The starting design was a 123-residue nanobody against a bacterial Pleckstrin homology domain-containing protein from Bacillales, modeled as lying across the target's β-strands.

Target sequence: MKQIAVQPYYKIEREITGREQKYLTDEREMVLYEDRLITHRREFPLCDIFDMSYRKLGAGEGLFYLHTSKGVFSYTIRKDPTRFIRAFKENGPKRQQTGTYRY

Starting nanobody: EVQLLESGGGEVQPGGSLRLSCAASGFTDSNAWMSWYRQAPGKQREWVSTIDSSGSAVYAESVKGRFTISRDNAKNTLYLQMSSLRAEDTAVYYCARLEAREDSDAVLMPIVWGQGTLVTVKP

A model of the two together, with the target as the first chain:
């Protein structure tokens, strides 16, 4: 539906080539819509997302957490997620009650 | 093996308070992510709160301002302080330890569960 916000994240993947091991960065994004959040491999209805949190790790990196009914999903990010989390929380009253709004 | 045992449930009047405890025994990681869930009769088990390895906590909207999750790492005990209790808080309360699953996305899931402790708030 309508795209509300985007949060870039990345995944470090290990590649084994012969006797050598290398780490590659796969750039990804998660996209917030009115009724769902879509990541590279997953789709979350907003009613299944309890909250979002973020912890800085230093060196311009951080851990972004989705707290969901299926567990806590962790994403490595470099862009400050404050605006993304705010967009989620401002859209949150709709996702917490069907047909009603909450503060 | 890790075992979780809840206690502190009981009957209480609306507006009352209870403190739930969850004692962990066996081989444990003292900074594991821990959660409280609850299940009212005839309903799905619902998330209440999670405390992370740093001691930071998140709460379901329905309990914010009324419930506080905490832990005592020296005692391997998780707590849920409940206040301003309402009839809709009546449920069996479970503690859970979240464990990592390695796949394409990192995820912590509630894998180890306690047996539950019943909280009844009289109407």
């Amino acid at each position: 539906m309508k795209q509300i916000a985007v949060q870039p994240y990345y995944k470090i993947e290990r590649e084994i080539t012969g006797r050598e091991q290398k780490y590659l960065t796969d750039e990804r994004e998660m996209v917030l819509y009115e009724d769902r959040l879509i990541t590279h491999r997953r789709e979350f209805p907003l009613c299944d997302i309890f909250d979002m949190s973020y912890r800085k790790l230093g060196a311009g990196e951080g851990l972004f957490y989705l707290h969901t009914s299926k567990g806590v999903f962790s994403y490595t990010i470099r862009k400050d997620p404050t605006r993304f989390i705010r967009a989620f929380k401002e859209n949150g009253p709709k996702r917490q009650q069907t047909g009603t709004y909450r503060y | 093996e890790v075992q979780l045992l809840e206690s502190g449930g009981g009957e209480v009047q609306p507006g009352g308070s209870l403190r739930l405890s969850c004692a962990a025994s066996g081989f444990t990681d003292s900074n594991a992510w821990m959660s409280w869930y609850r299940q009212a009769p005839g309903k799905q088990r619902e998330w209440v709160s999670t405390i992370d390895s740093s001691g930071s906590a998140v709460y379901a909207e329905s309990v914010k301002g009324r419930f506080t999750i905490s832990r005592d790492n020296a005692k391997n005990t998780l707590y849920l302080q409940m206040s301003s209790l309402r009839a809709e808080d009546t449920a069996v309360y479970y503690c859970a330890r979240l464990e990592a699953r390695e796949d394409s996305d990192a995820v912590l899931m509630p894998i180890v569960w306690g047996q539950g402790t019943l909280v009844t708030v009289k109407p």

Residues are numbered sequentially along each chain, not by an antibody scheme. In the binder, W33 of CDR1 rested on target Y65 and V72, V58 of CDR2 on target H67, and framework W47 on target F50. In CDR3, D105 formed a salt bridge with target R42, V107 leaned on target F73, and L108 hydrogen-bonded to target V72, backbone to backbone. Framework K64 sat near the like-charged target K89.

All structures and outcomes here were computed, not measured in experiments.

## Design 1: W33Y/A106I

With W33Y in CDR1 and A106I in CDR3, the binder's engagement with the target was predicted to be impaired. W33 had covered target Y65 and V72, while A106 had only grazed target V72, F73 and S74. The variant could not be placed reliably, so neither substitution could be singled out. The starting design remained the current lead.

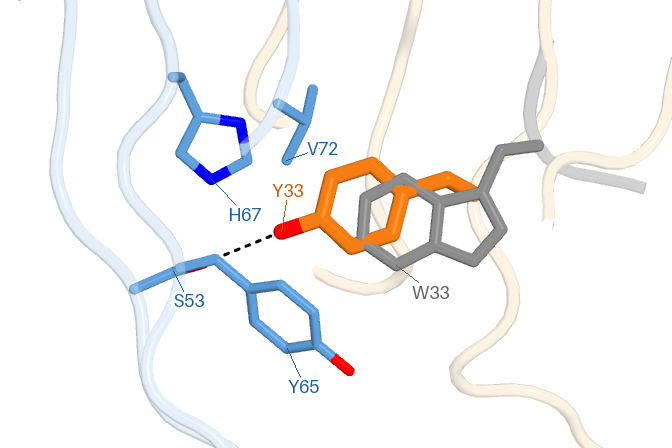
W33Y, with the old side chain gray, the new one orange, and target S53, Y65, H67 and V72 blue. Dashes in these pictures mark polar contacts in a single prediction; the text counts only contacts that most of the models share.

## Design 2: S104D

Carrying S104D in CDR3, the modeled complex appeared more stable than the current lead. Serine had made no lasting contact, whereas aspartate lay against target R41 and formed a salt bridge with it. Pairing a negative charge with that arginine probably explained the gain, and S104D was carried forward.

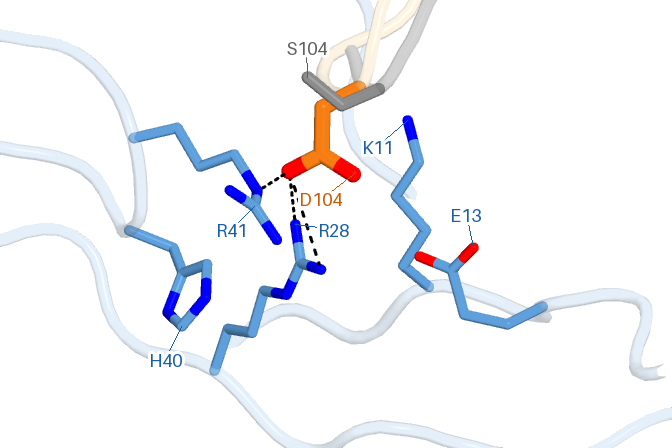
S104D beside target K11, E13, R28, H40 and R41.

## Design 3: V58S

Put simply, V58S in CDR2 was predicted to make the binder stick less tightly. Valine had pressed against target H67, but the smaller, polar serine only brushed target D51 and H67. Lost packing was the likely cost, and valine stayed.

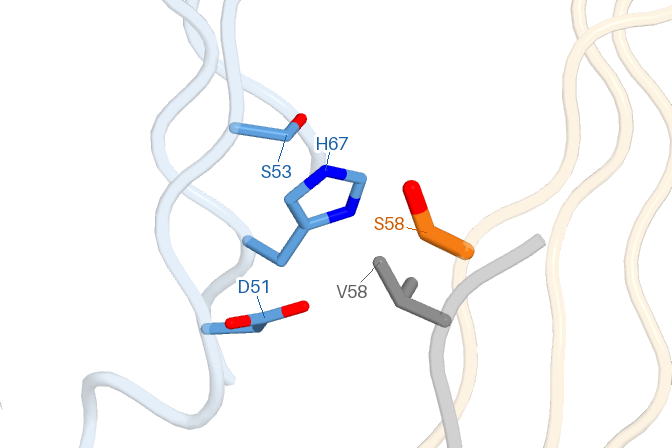
V58S with target D51, S53 and H67.

## Design 4: L98F

The L98F variant's computed affinity was far lower than the current lead's. L98, in CDR3, had scarcely reached target V72, yet with phenylalanine no dependable binding arrangement emerged. The contacts did not explain so large a drop, though leucine may help shape the loop. The substitution was dropped.

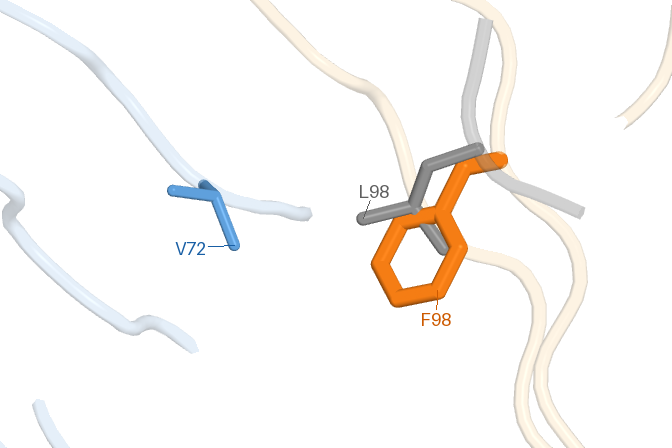
L98F near target V72.

## Design 5: V58H/L108Y

All told, the V58H/L108Y variant was predicted to bind more strongly. In CDR2, histidine still lay against target H67. In CDR3, tyrosine kept the backbone hydrogen bond to target V72 and added packing against that residue. The binder also shifted, and its D104 gained a salt bridge to target K11. Either substitution could have been responsible, and both entered the current lead alongside S104D.

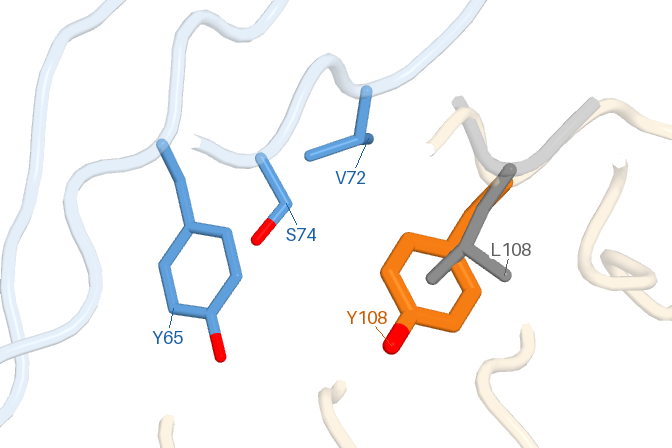
L108Y with target Y65, V72 and S74.

## Design 6: S53M/D104I

When S53M/D104I was modeled, the complex was greatly destabilized. Binder S53, in CDR2, had skimmed target R55, and methionine found no steady partner. Binder D104 had formed salt bridges with target K11, R28 and R41, despite the nearby negative charge of target E13. Isoleucine kept the backbone bond to K11 and the packing on R41, but could not pair with their charges.

As the binder moved, its D105 gained a salt bridge to target K11 and left target Y75. The missing charge at 104 was a plausible cause, although this design did not isolate it. Neither substitution was kept.

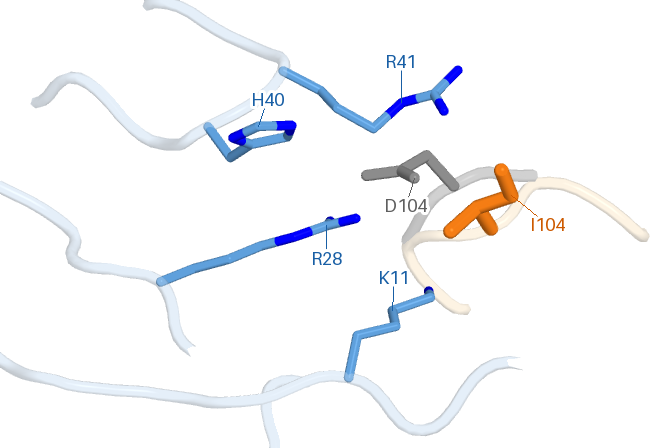
D104I among target K11, R28, H40 and R41.

## Design 7: W33L/H58I

Once the binder took on W33L/H58I, its predicted engagement was severely impaired. Tryptophan had spanned target Y65, H67 and V72, of which leucine reached only V72. Isoleucine at 58 still met target H67, and a shift brought binder L98 against target V72. Reduced coverage at 33 may have mattered, but the effects could not be separated. The current lead stood.

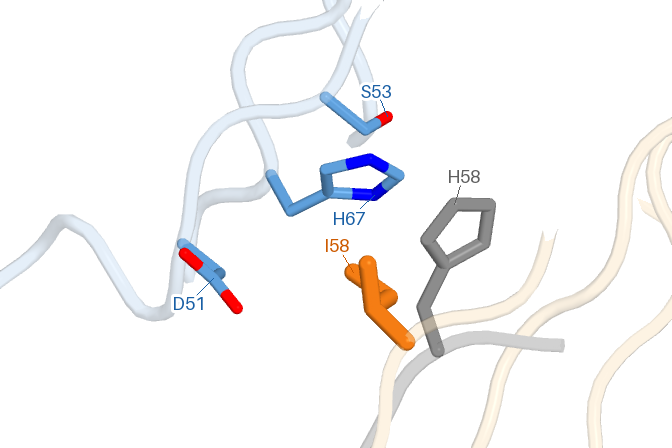
H58I beside target D51, S53 and H67.

## Design 8: H58S

With H58S, the computed complex appeared less stable than the current lead. Histidine's packing on target H67 gave way to faint contact with target S53 and H67. As in design 3, serine seemed too small to fill this spot, and H58 was retained.

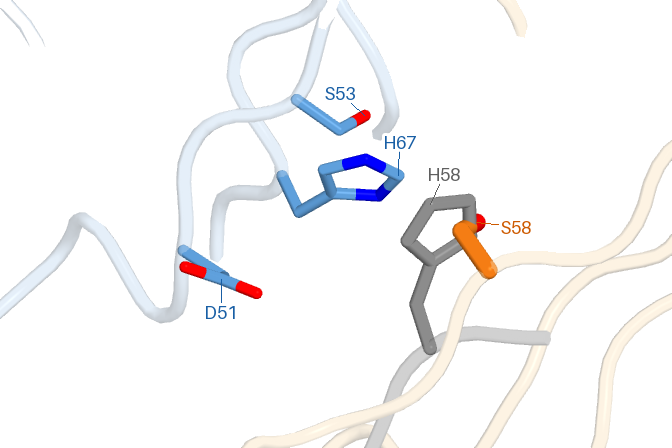
H58S with target D51, S53 and H67.

## Design 9: A106N

In short, A106N in CDR3 loosened the binder's predicted grip. Asparagine preserved alanine's backbone hydrogen bond with target S74. The binder shifted, bringing its W47 against target D51 and H67 and its E61 into a salt bridge with target K89. These added contacts left the decline unexplained, and alanine stayed.

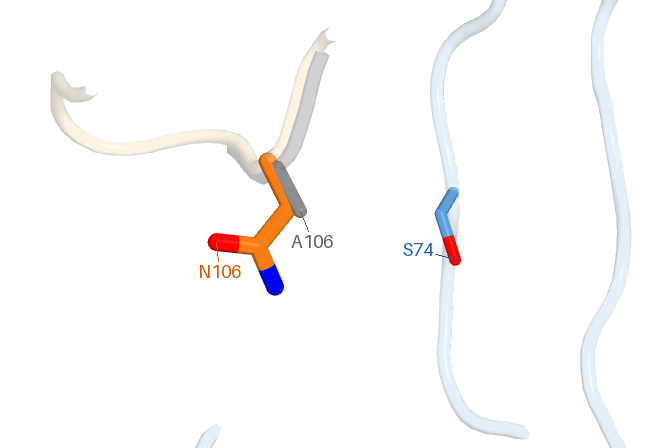
A106N next to target S74.

## Design 10: D104M

Compared with the current lead, the D104M variant had a much lower predicted affinity. Methionine kept the backbone bond to target K11 and the packing on target R41, but gave up the salt bridges to K11, R28 and R41. A shift that put binder W47 on target H67 did not compensate. Together with designs 2 and 6, this suggested that the basic patch rewards charge more than bulk. Aspartate was kept.

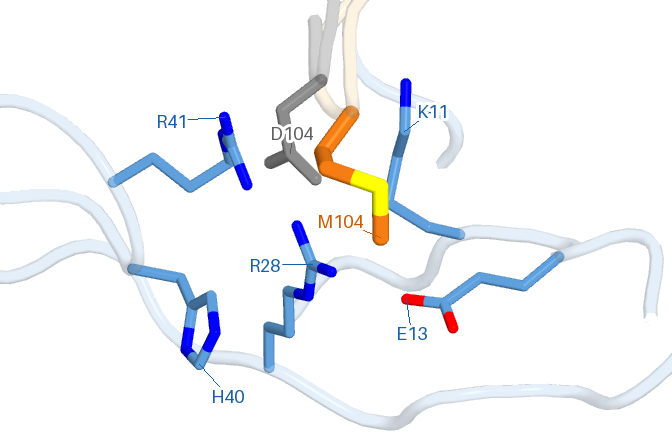
D104M among target K11, E13, R28, H40 and R41.

## Design 11: W33I/L98I

Overall, the W33I/L98I variant was expected to bind far more weakly. W33 had lain across target Y65, H67 and V72, with L98 at the fringe of V72. Isoleucine branches close to the backbone and may have fitted poorly at either site, but there was no trustworthy structure to check. Both substitutions were discarded.

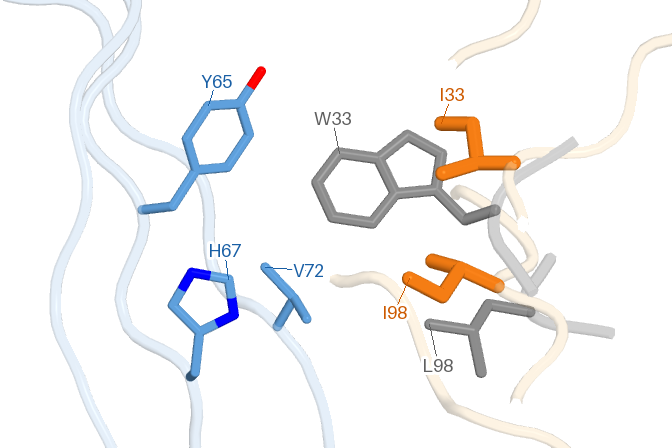
W33I/L98I with target Y65, H67 and V72.

## Design 12: L98D/D105G

Modeling L98D/D105G, both in CDR3, left the complex strongly destabilized. Glycine removed the side chain that had paired with target R42 and rested on target Y75, while aspartate put a charge where leucine had brushed the hydrophobic target V72. Either could have been costly, but the new contacts could not be established. The current lead was unchanged.

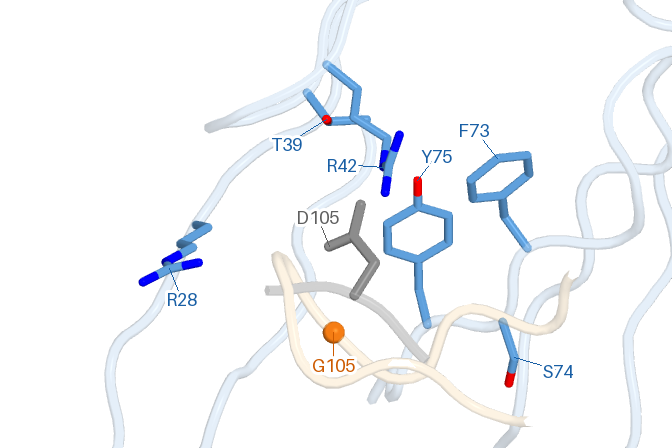
D105G with target R28, T39, R42, F73, S74 and Y75.

## Design 13: D105F

With D105F alone, engagement was predicted to be badly impaired. Aspartate's salt bridge to target R42 and packing on target Y75 vanished, and phenylalanine merely grazed target K11 and S74. The binder resettled, with W47 against target D51 and H67 and D52 paired with target R55. Those gains apparently could not replace a small acidic side chain at 105, so D105 stayed.

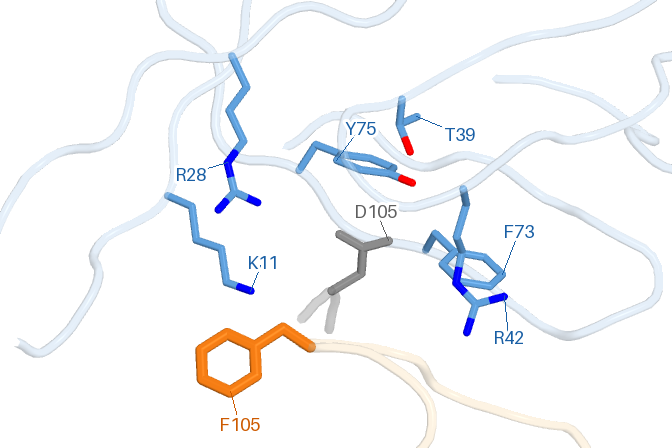
D105F among target K11, R28, T39, R42, F73 and Y75.

## Design 14: W33M/H58N

Carrying W33M/H58N, the modeled complex looked far less stable than the current lead. W33 had contacted target Y65, H67 and V72, and H58 had shared H67. After the binder shifted, neither new side chain held a steady contact, which probably accounted for the drop. The pair was set aside.

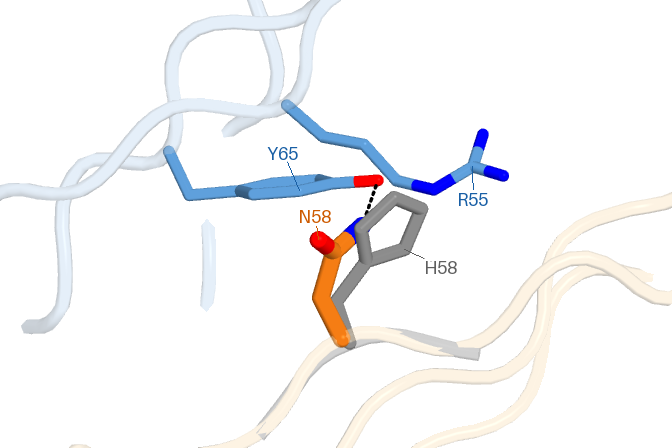
H58N with target R55 and Y65, the old binder overlaid on the new pose.

## Design 15: W33M

Put simply, W33M by itself made the binder stick more tightly in the prediction. Methionine kept tryptophan's contacts with target Y65 and V72 but released H67. The binder moved so that its H58 also left target H67, while framework W47 settled on target D51 and H67 and framework E46 on target F50.

A flexible, unbranched side chain may have let the framework sit closer. The contrast with design 14 suggested that this benefit depended on the residue at 58. W33M joined the current lead.

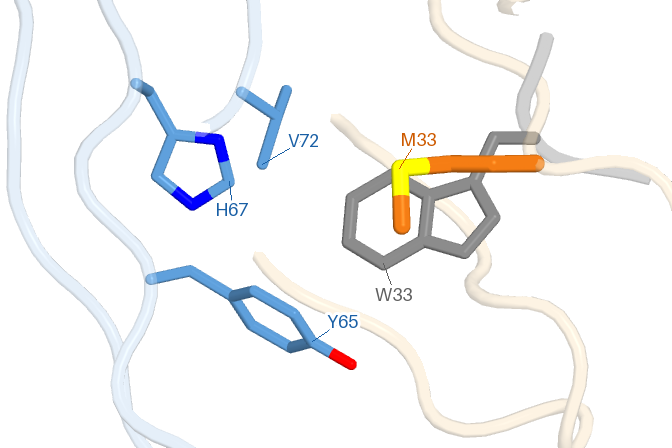
W33M beside target Y65, H67 and V72.

## Design 16: S54G/A106P

The S54G/A106P variant's computed affinity was higher than the current lead's. In CDR2, glycine gave up serine's hydrogen bond to target R55. In CDR3, proline retained the backbone bond with target S74. Binder D103 gained a backbone hydrogen bond to target K11, and binder D105 traded its salt bridge with target R42 for packing on it and a hydrogen bond to target T39.

Proline may have stiffened the loop in a useful shape, though neither substitution was tested alone. Both were carried forward.

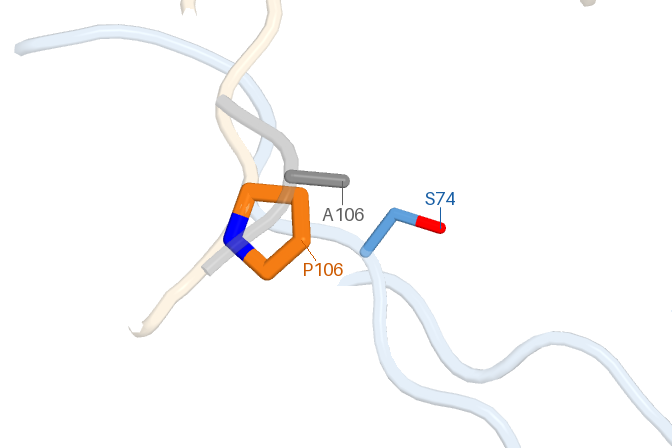
A106P next to target S74.

## Design 17: G54S/S56D

All told, the G54S/S56D variant, altered in CDR2, was predicted to bind much more weakly. Restored S54 hydrogen-bonded to target R55 and lay against it, but D56 hardly reached that arginine, on which S56 had rested. Binder D52 lost its hydrogen bond to target Y65, and binder D103 its backbone bond to target K11. The new aspartate formed no salt bridge and perhaps disturbed its neighbors. Neither substitution was adopted.

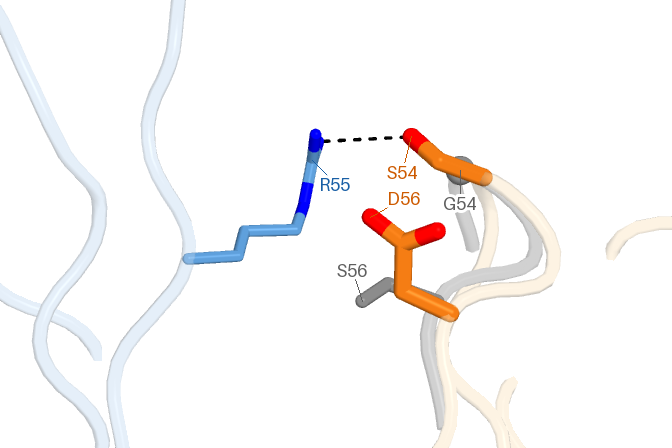
G54S/S56D near target R55.

## Design 18: H58N

When H58N was modeled alone, the complex was destabilized. By now, binder H58 hydrogen-bonded to target S53 and nestled against target S53, Y54 and Y65. Asparagine kept the hydrogen bond but lost the packing, suggesting that the ring's surface mattered. Histidine stayed.

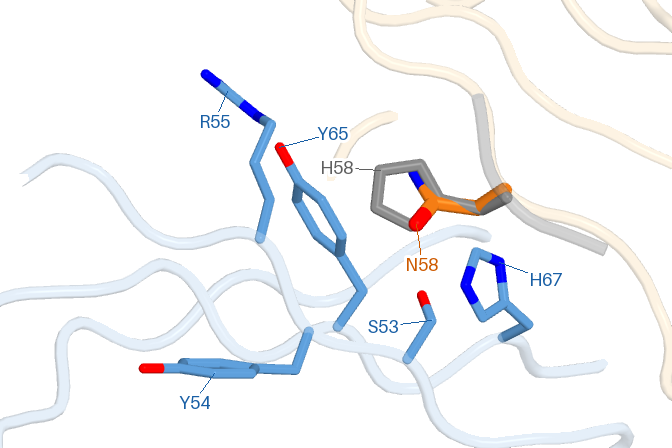
H58N with target S53, Y54, R55, Y65 and H67.

## What the target wants

The best overall was design 16, carrying W33M/S54G/V58H/S104D/A106P/L108Y. It was predicted to bind far better than the starting design, with a confidently modeled interface.

Final nanobody: EVQLLESGGGEVQPGGSLRLSCAASGFTDSNAMMSWYRQAPGKQREWVSTIDSGGSAHYAESVKGRFTISRDNAKNTLYLQMSSLRAEDTAVYYCARLEAREDDDPVYMPIVWGQGTLVTVKP

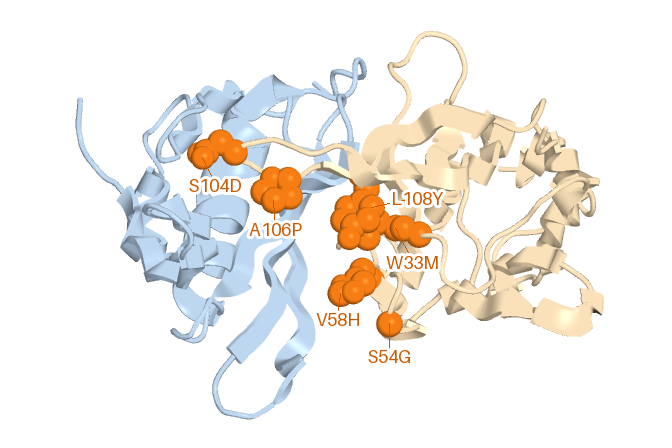
The whole final complex, with the target pale blue, the binder pale orange, and side chains that differ from the start as orange spheres.

The predictions favored an acidic CDR3 facing the target's basic patch. The clearest cases were binder D104, paired with target R28 and R41, and binder D105, fitted among target T39, R42, F73 and Y75. Binder D103 added a salt bridge to target R42. Next door, binder P106 and Y108 bonded to the backbone of target S74 and V72, with V107 against target G71 and F73. Proline and tyrosine each arrived with another substitution, so their individual worth remained uncertain.

Across the strands, the models favored side chains with enough surface to pack: methionine at binder 33 and leucine at 98 around target V72, histidine at 58, and framework E46 and W47 on target F50. Binder D52 and S56 held target R55, and binder E61 paired with target K89.

The predictions argued against hydrophobic replacements at binder 104 or 105, serine or asparagine at 58, phenylalanine at 98 and asparagine at 106. They also favored choosing positions 33 and 58 together, since methionine helped alongside histidine but fared much worse alongside asparagine.